User: The target is methylated-DNA--protein-cysteine methyltransferase from Bacteroidota.

Target sequence: MLATAHYLSPFGCFCIQGSTKGIRKVQLVDTKPCPAGPIAPVLKDCVVQLDEYFKGQRQDFDLKLDWEGATDFHKAVWSALLEIPYGHTTSYLKIAEKLGDPKSIRAVGQANRRNPVAIIVPCHRVIAKNGDLQGYFYGLDMKRRLLELENPRSFARQGSLF

Starting binder: MSEEQRRKKEAALRFIDSILDELAPLAGDEDQSAAIERLEDLLVEAEEMVMDTFGLSERESAFMLMGIGQYAMLRSRLRLLRIIRREVEAGN

Predicted starting complex, target first:
């Protein structure tokens, strides 16, 4: 049975879905006010860990993920994302190379964009090869704010630490 | 800006507008999963057109559009696409 909860973060309202098989979805919603209410037991650890993360008290997540229905390629990309350390960044090219196919950059980008479990699977840690954040609106978006939370100096360097 | 680059920019803007026209009416639906899948497919083509317009690498154009996937709701995704449209129009 799929349970749903909401978590109001400093960066917006997250909708969280999962079951005993694991967390299936973490995504931003524009719902205001952010729904409040009892949190199903199966989702409590996720909400607690997200709260600790946004308070700067947690760098790594210890949660079971449910990628049922995802392609093997999507799972491979998302697994590679999970290896990017807190406060560090990488590029699409480096991920494609790690997966053994540097020509797959476009497919890696699509898989990264289709990540259903934001924050916990850190798609925000993938930036342009040169470290430059193109487009001002994108640099003011969730991604920039998350990178600054994890490493307050990273945006000033446009900073890949790899 | 060359006349060829201007034509490419206008084509990219028309394509983005066509995405908005097709999908904005669906933003009120309770089940948006098909519309979101359609948006993701159309974003692949939009990325190519933006890259062709500005000479951006495939990674940089994907980077510009990547934030859309972090939102659950179609309305929020389309709002970000409108922001990107304004940046494309302005030449940023």
């Amino acid at each position: 049975m799929l349970a749903t909860a909401h978590y109001l973060s400093p960066f917006g309202c997250f909708c969280i879905q999962g079951s005993t098989k694991g967390i299936r979805k973490v995504q931003l919603v524009d719902t205001k006010p952010c729904p409040a209410g009892p949190i199903a037991p199966v989702l409590k650890d996720c909400v607690v860990q997200l709260d600790e993360y946004f308070k700067g008290q947690r760098q790594d997540f210890d949660l079971k993920l449910d990628w049922e229905g995802a392609t093997d390629f999507h799972k491979a990309v998302w697994s590679a994302l999970l290896e990017i350390p807190y406060g560090h960044t990488t590029s699409y090219l480096k991920i494609a190379e790690k997966l053994g196919d540097p020509k797959s950059i476009r497919a890696v980008g699509q898989a990264n964009r289709r990540n259903p479990v934001a924050i916990i699977v850190p798609c925000h840690r993938v930036i342009a090869k040169n470290g430059d954040l193109q487009g001002y609106f994108y640099g003011l978006d969730m991604k920039r704010r998350l990178l600054e939370l994890e490493n307050p100096r990273s945006f000033a360097r446009q900073g890949s630490l790899f | 800006m060359s006349e060829e680059q201007r034509r490419k920019k206008e084509a990219a803007l028309r394509f983005i507008d066509s995405i908005l026209d097709e999908l904005a009416p669906l933003a009120g639906d309770e089940d948006q999963s098909a519309a979101i899948e359609r948006l993701e497919d159309l974003l692949v083509e939009a990325e190519e057109m933006v890259m062709d317009t500005f000479g951006l690498s495939e990674r940089e154009s994907a980077f510009m559009l990547m934030g859309i996937g972090q939102y659950a709701m179609l309305r929020s995704r389309l709002r970000l696409l409108r922001i990107i449209r304004r940046e494309v129009e302005a030449g940023n």

All structures, and all verdicts on whether binding rises, falls or holds, are computed rather than measured.

In binder helix 3, E60 has no steady target contact and F63 grazes the target's Y138. Does E60V with F63Y disrupt association?

Expert: Yes, association is predicted to weaken. No reliable pose emerges, so the cause is unclear and neither mutation can be singled out.

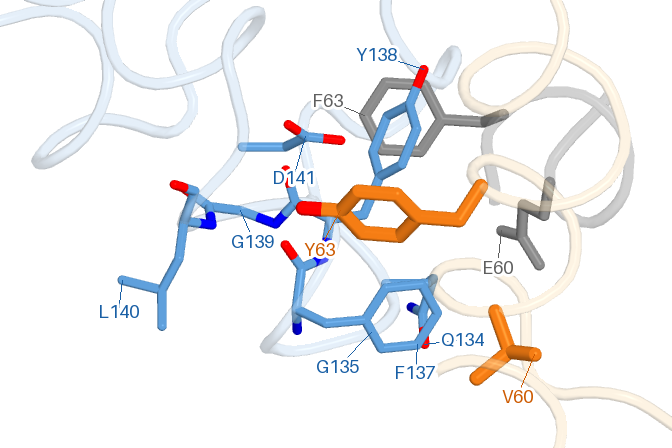
E60V and F63Y are overlaid on the earlier pose near target F137 and Y138, with old side chains gray, new ones orange and target residues blue. These views use one predicted model apiece and draw its polar contacts as dashes; the text follows the consensus of the predictions, so the two can differ.

User: M66, in binder helix 3, rests against target Y92 and Y138. How does binding shift with M66W?

Expert: Predicted binding shifts downward. The variant's placement is uncertain, but a rigid indole may be too bulky where flexible methionine fits against two tyrosines.

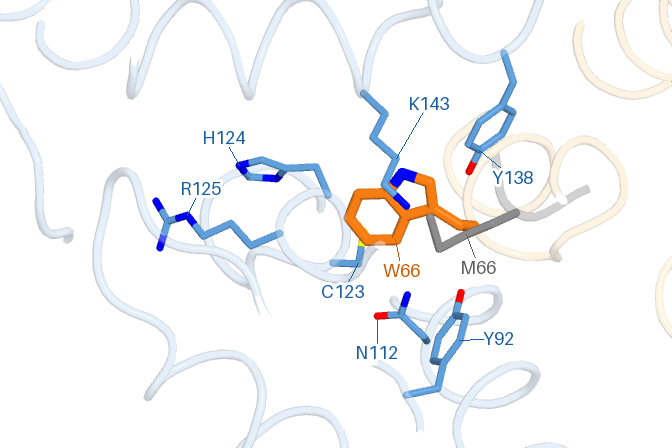
M66W is overlaid on the earlier pose near target Y92, Y138 and K143.

User: In binder helix 2, E37 brushes target R114 and V44 sits against target Q110. How does E37R with V44I compare with the running best?

Expert: It falls short in predicted affinity, with no dependable pose. The new arginine might repel target R114, though the larger isoleucine could also contribute.

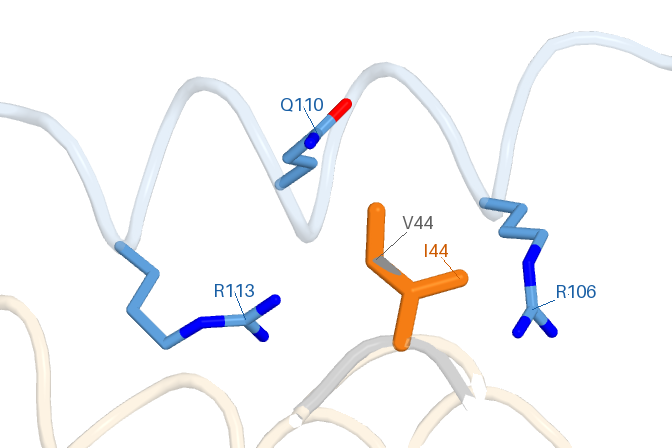
V44I is overlaid on the earlier pose beside target R106, Q110 and R113.

User: V44R changes that same neighbor of Q110, while M64F changes a helix 3 residue that skims target F137 and Y138. Does this pair bind more tightly or more loosely?

Expert: More loosely, the predictions say. The new contacts are unresolved, but R44 would plausibly bring positive charge too near target R113 and R114.

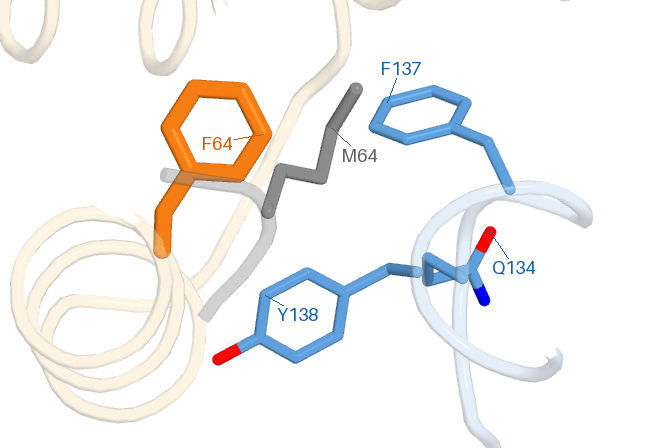
M64F is overlaid on the earlier pose near target Q134, F137 and Y138.

User: Binder E47 in helix 2 forms a salt bridge with target R113, as R79 in helix 4 does with target D30. Does E47N with R79K disrupt association?

Expert: Yes, modelled association is weaker, and no clear pose results. Neutral asparagine cannot keep the first bridge, and the shorter lysine may reach D30 less well; either could matter.

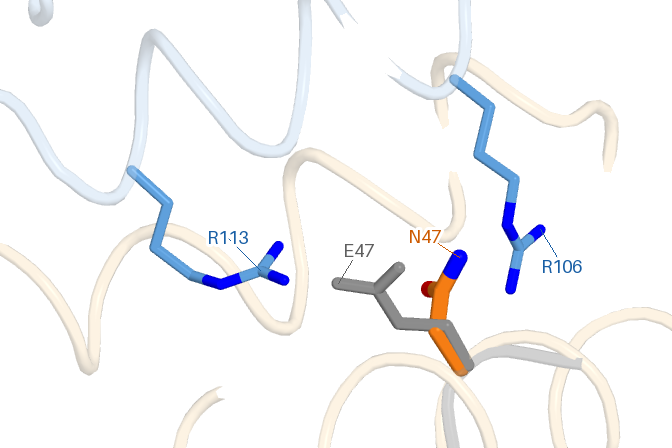
E47N is overlaid on the earlier pose beside target R106 and R113.

User: Binder D41 in helix 2 pairs with target R114. How does binding shift with D41W plus R79H, which again replaces the partner of target D30?

Expert: It is predicted to shift downward. There is no trustworthy pose, but tryptophan is uncharged and histidine mostly so, which probably costs both salt bridges.

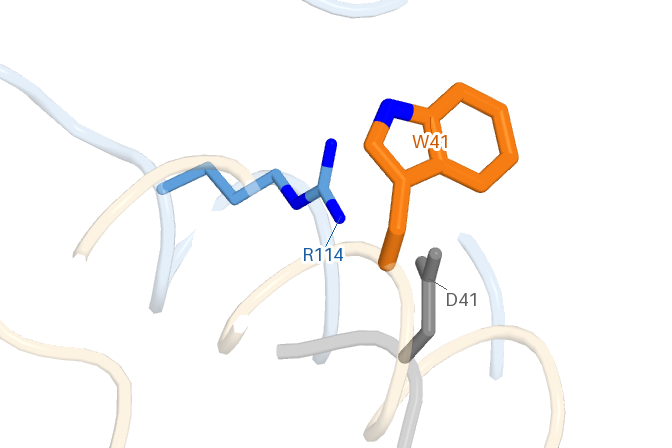
D41W is overlaid on the earlier pose next to target R114.

User: Binder E48 in helix 2 lies against target R106 and pairs with its charge, while F63 grazes target Y138. How does E48R with F63L compare with the running best?

Expert: Its computed affinity falls short, and its placement is uncertain. Repulsion between R48 and target R106 is a reasonable guess, with the leucine's share unknown.

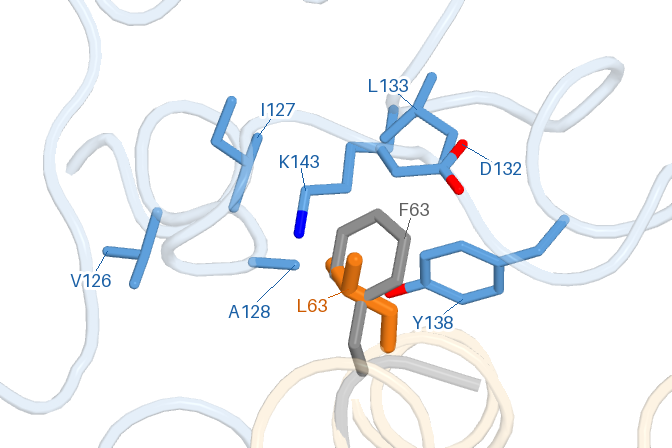
F63L is overlaid on the earlier pose near target I127, A128 and Y138.

User: Does F63D alone, replacing that ring at the edge of target Y138, bind more tightly or more loosely?

Expert: More loosely, by prediction. With so little contact beforehand and no reliable pose afterward, the contacts don't explain why aspartate fares worse in this sequence.

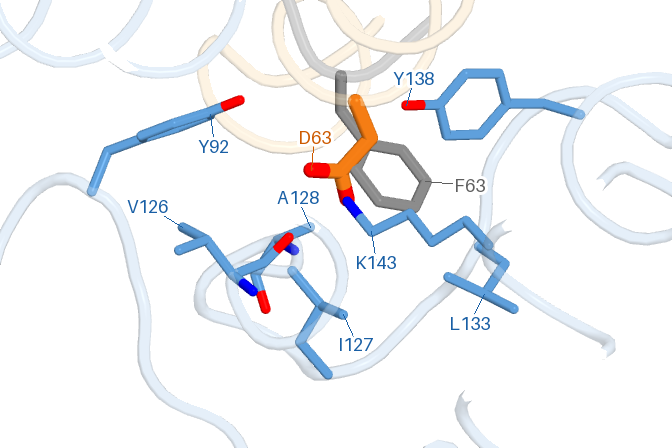
F63D is overlaid on the earlier pose near target Y92, Y138 and K143.

User: E48Q alters the binder's salt bridge partner for target R106, and A62L enlarges a helix 3 residue lightly touching target Y92. Do they disrupt association?

Expert: Yes, association is expected to suffer. No pose is convincing, but glutamine gives up the negative charge and leucine might crowd Y92. The starting binder remains the running best.

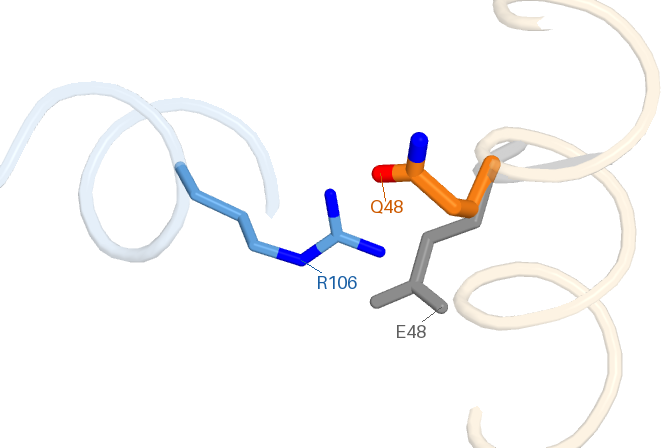
E48Q is overlaid on the earlier pose beside target R106.

User: How does binding shift with V44D, at the helix 2 valine that sits against target Q110?

Expert: Predicted binding shifts upward, making this variant the running best. D44 still touches Q110 and adds salt bridges to target R113 and R114. Elsewhere, binder E40 gains a backbone hydrogen bond to R114, while F63 settles against target Y92 and L80 against target G139.

Charge matching is the likely reason. This target helix is rich in arginine, which also fits the poorer showing of the variants with isoleucine or arginine at binder position 44.

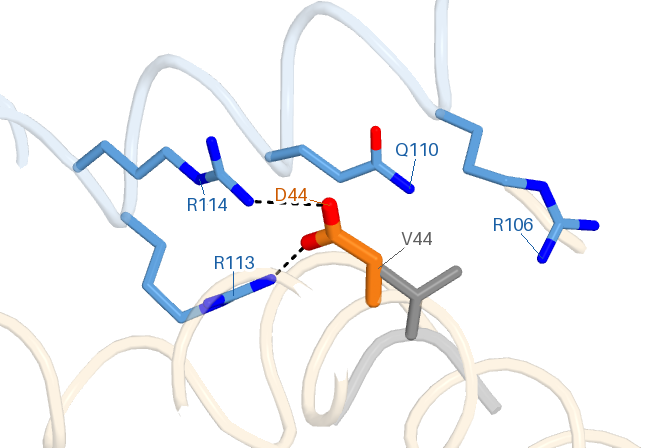
V44D is shown with target R106, Q110, R113 and R114.

User: With V44D carried forward, binder E58 in helix 3 leans on target R106 in a salt bridge, and E60 just reaches target A128 and N130. How does E58M with E60S compare with the running best?

Expert: It falls far short in predicted affinity and has no dependable pose. Losing the R106 bridge may be part of it, but two acids go at once, so their effects can't be separated.

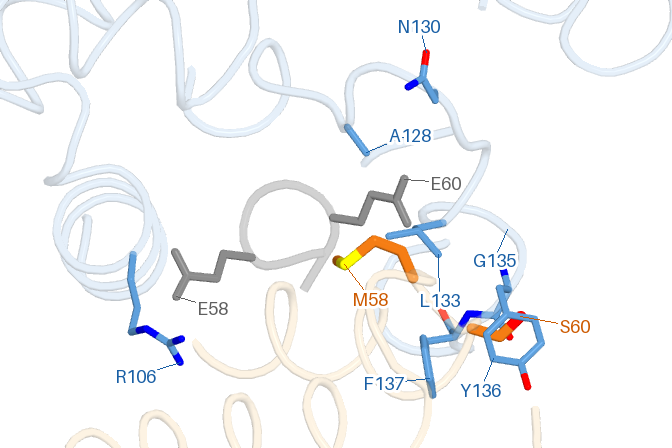
E58M and E60S are overlaid on the earlier pose near target R106, A128 and N130.

User: In binder helix 3, R59 touches target I105, and F63 now lies against target Y92, I127 and A128. Does R59E with F63D bind more tightly or more loosely?

Expert: Far more tightly in the predictions, and both mutations join the running best. E59 hydrogen bonds to the backbone of target Y92, L93 and K129 and nestles against Y92 and A128. D63 stays against Y92, hydrogen bonds to it and to the backbone of A128, and forms a salt bridge with target K143. Binder D44 also gains a backbone hydrogen bond to target R106 and E58 meets I105, while E40 loses its backbone bond to target R114.

Carboxylates probably suit this site because it offers backbone NH groups and a lysine. F63D alone lowers predicted binding in the starting binder, so its effect appears to depend on E59, D44 or both. No variant isolates R59E.

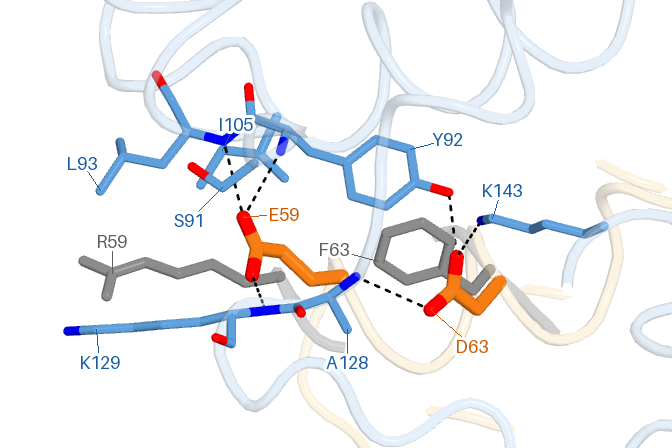
R59E and F63D are shown with target Y92, L93, A128, K129 and K143.

User: Binder E59 now holds those backbone hydrogen bonds, and E87 in helix 4 contacts target Y136. Does E59I with E87S disrupt association?

Expert: Yes, predicted association drops sharply. I59 touches target Y92, I105 and A128, but its side chain cannot hydrogen bond, and S87 has no lasting contact. Binder D63 loses its hydrogen bond to Y92, while L43 and E58 lose their packing against target R113 and I105, respectively.

New contacts from binder M66 to target N112 and R113, and from M73 to target D30, don't compensate. Losing the E59 hydrogen bonds seems the likeliest cause, though E87S may contribute.

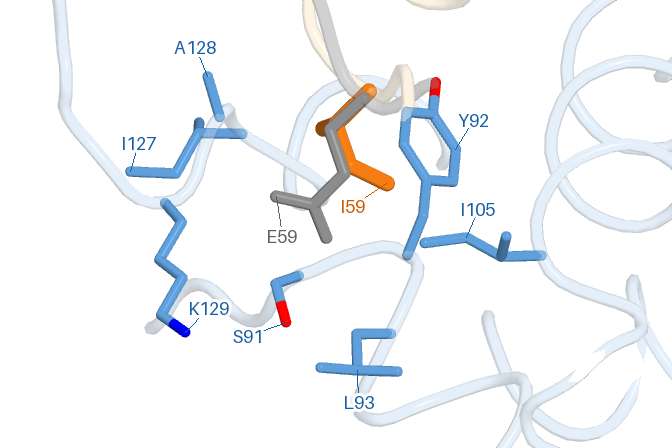
E59I is shown with target Y92, L93, I105, A128 and K129.

User: Binder M51 in helix 2 and L65 in helix 3 have only glancing contacts, the first with target R106 and the second with target R113 and F137. How does binding shift with M51A plus L65F?

Expert: Computed binding shifts upward, and both mutations are kept. A51 still only brushes R106, and F65 only R113. The gains lie elsewhere: binder E47 bridges to R113, E58 bridges to R106 and E48 presses against R106, although D44 loses its backbone bond to that arginine. The pair may act indirectly by helping nearby acids settle into place, but neither mutation can be credited alone.

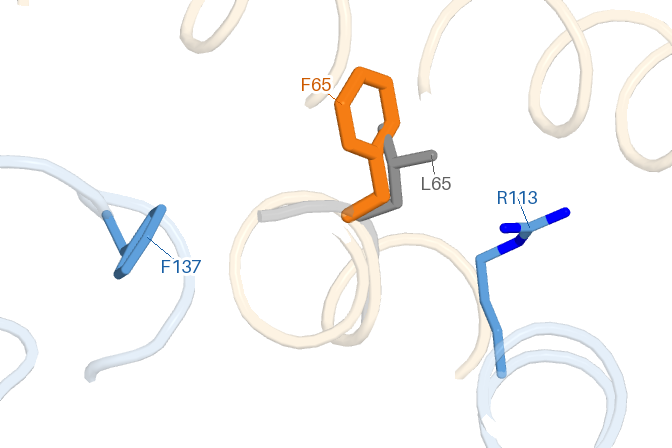
L65F is shown with target R113 and F137.

User: Binder E40 in helix 2 has salt bridges and backbone hydrogen bonds with target R113 and R114, and lies against the latter. How does E40R compare with the running best?

Expert: It falls short in modelled affinity and is not kept. R40 still touches R114 and hydrogen bonds to the backbone of R113, but both bridges vanish. Binder L43 also loses its packing against R113, E48 its bridge to target R106, and D63 its bond to the backbone of target A128, while S61 gains a hydrogen bond to R106. A positive charge facing two arginines probably unsettles the wider interface.

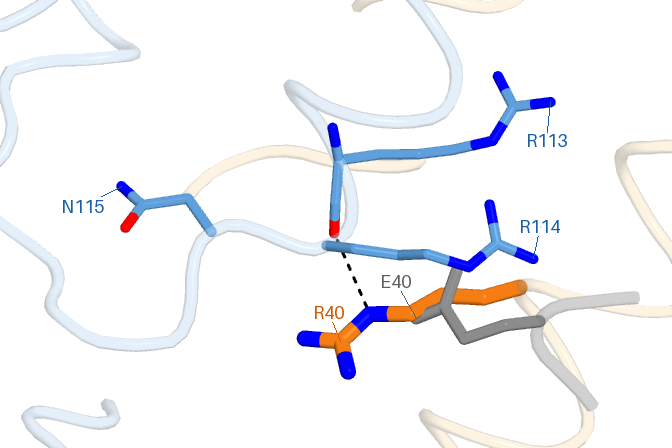
E40R is shown with target R113, R114 and N115.

User: Which design is best overall, and what does this target want from a binder?

Expert: The best carries V44D, M51A, R59E, F63D and L65F. It is predicted to bind far better than the start, with a confidently modelled interface.

Final binder: MSEEQRRKKEAALRFIDSILDELAPLAGDEDQSAAIERLEDLLDEAEEMVADTFGLSEEESADMFMGIGQYAMLRSRLRLLRIIRREVEAGN

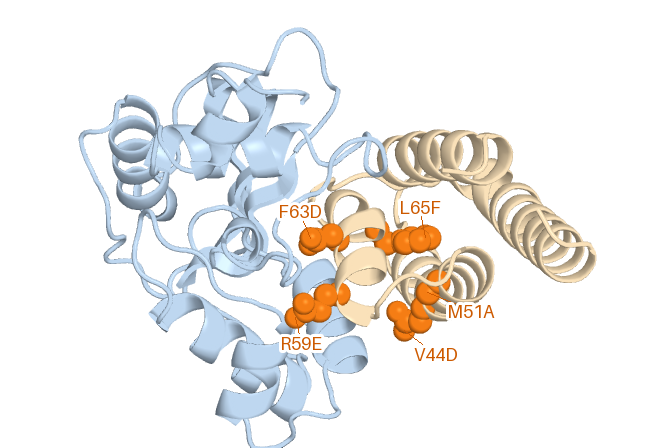
The whole final complex shows the target in pale blue and the binder in pale orange, with side chains that differ from the start as orange spheres.

The predictions favor an acidic binder face against the target's arginines: E40, D41 and D44 toward the R113 and R114 patch, E47 between R113 and R106, and E48 and E58 toward R106. They also favor binder E59 and D63 together, in the presence of D44, where the carboxylates meet the target's backbone around Y92 and A128 and the charge of K143.

Nonpolar contacts complete the interface, with binder A62 against target Y92, M64 against F137, M66 against K143 and I83 against Y138. A small A51 and an aromatic F65 are favored as a pair. Binder Q70 and A72 bond backbone to backbone with target L28, while S76 and R79 engage target D30.

The predictions argue against arginine facing the target's basic helix, tryptophan at binder position 66, and variants that strip away salt bridges or trade the E59 hydrogen bonds for hydrophobic contact. Most of these warnings come from paired mutations; those against E40R and M66W rest on single changes.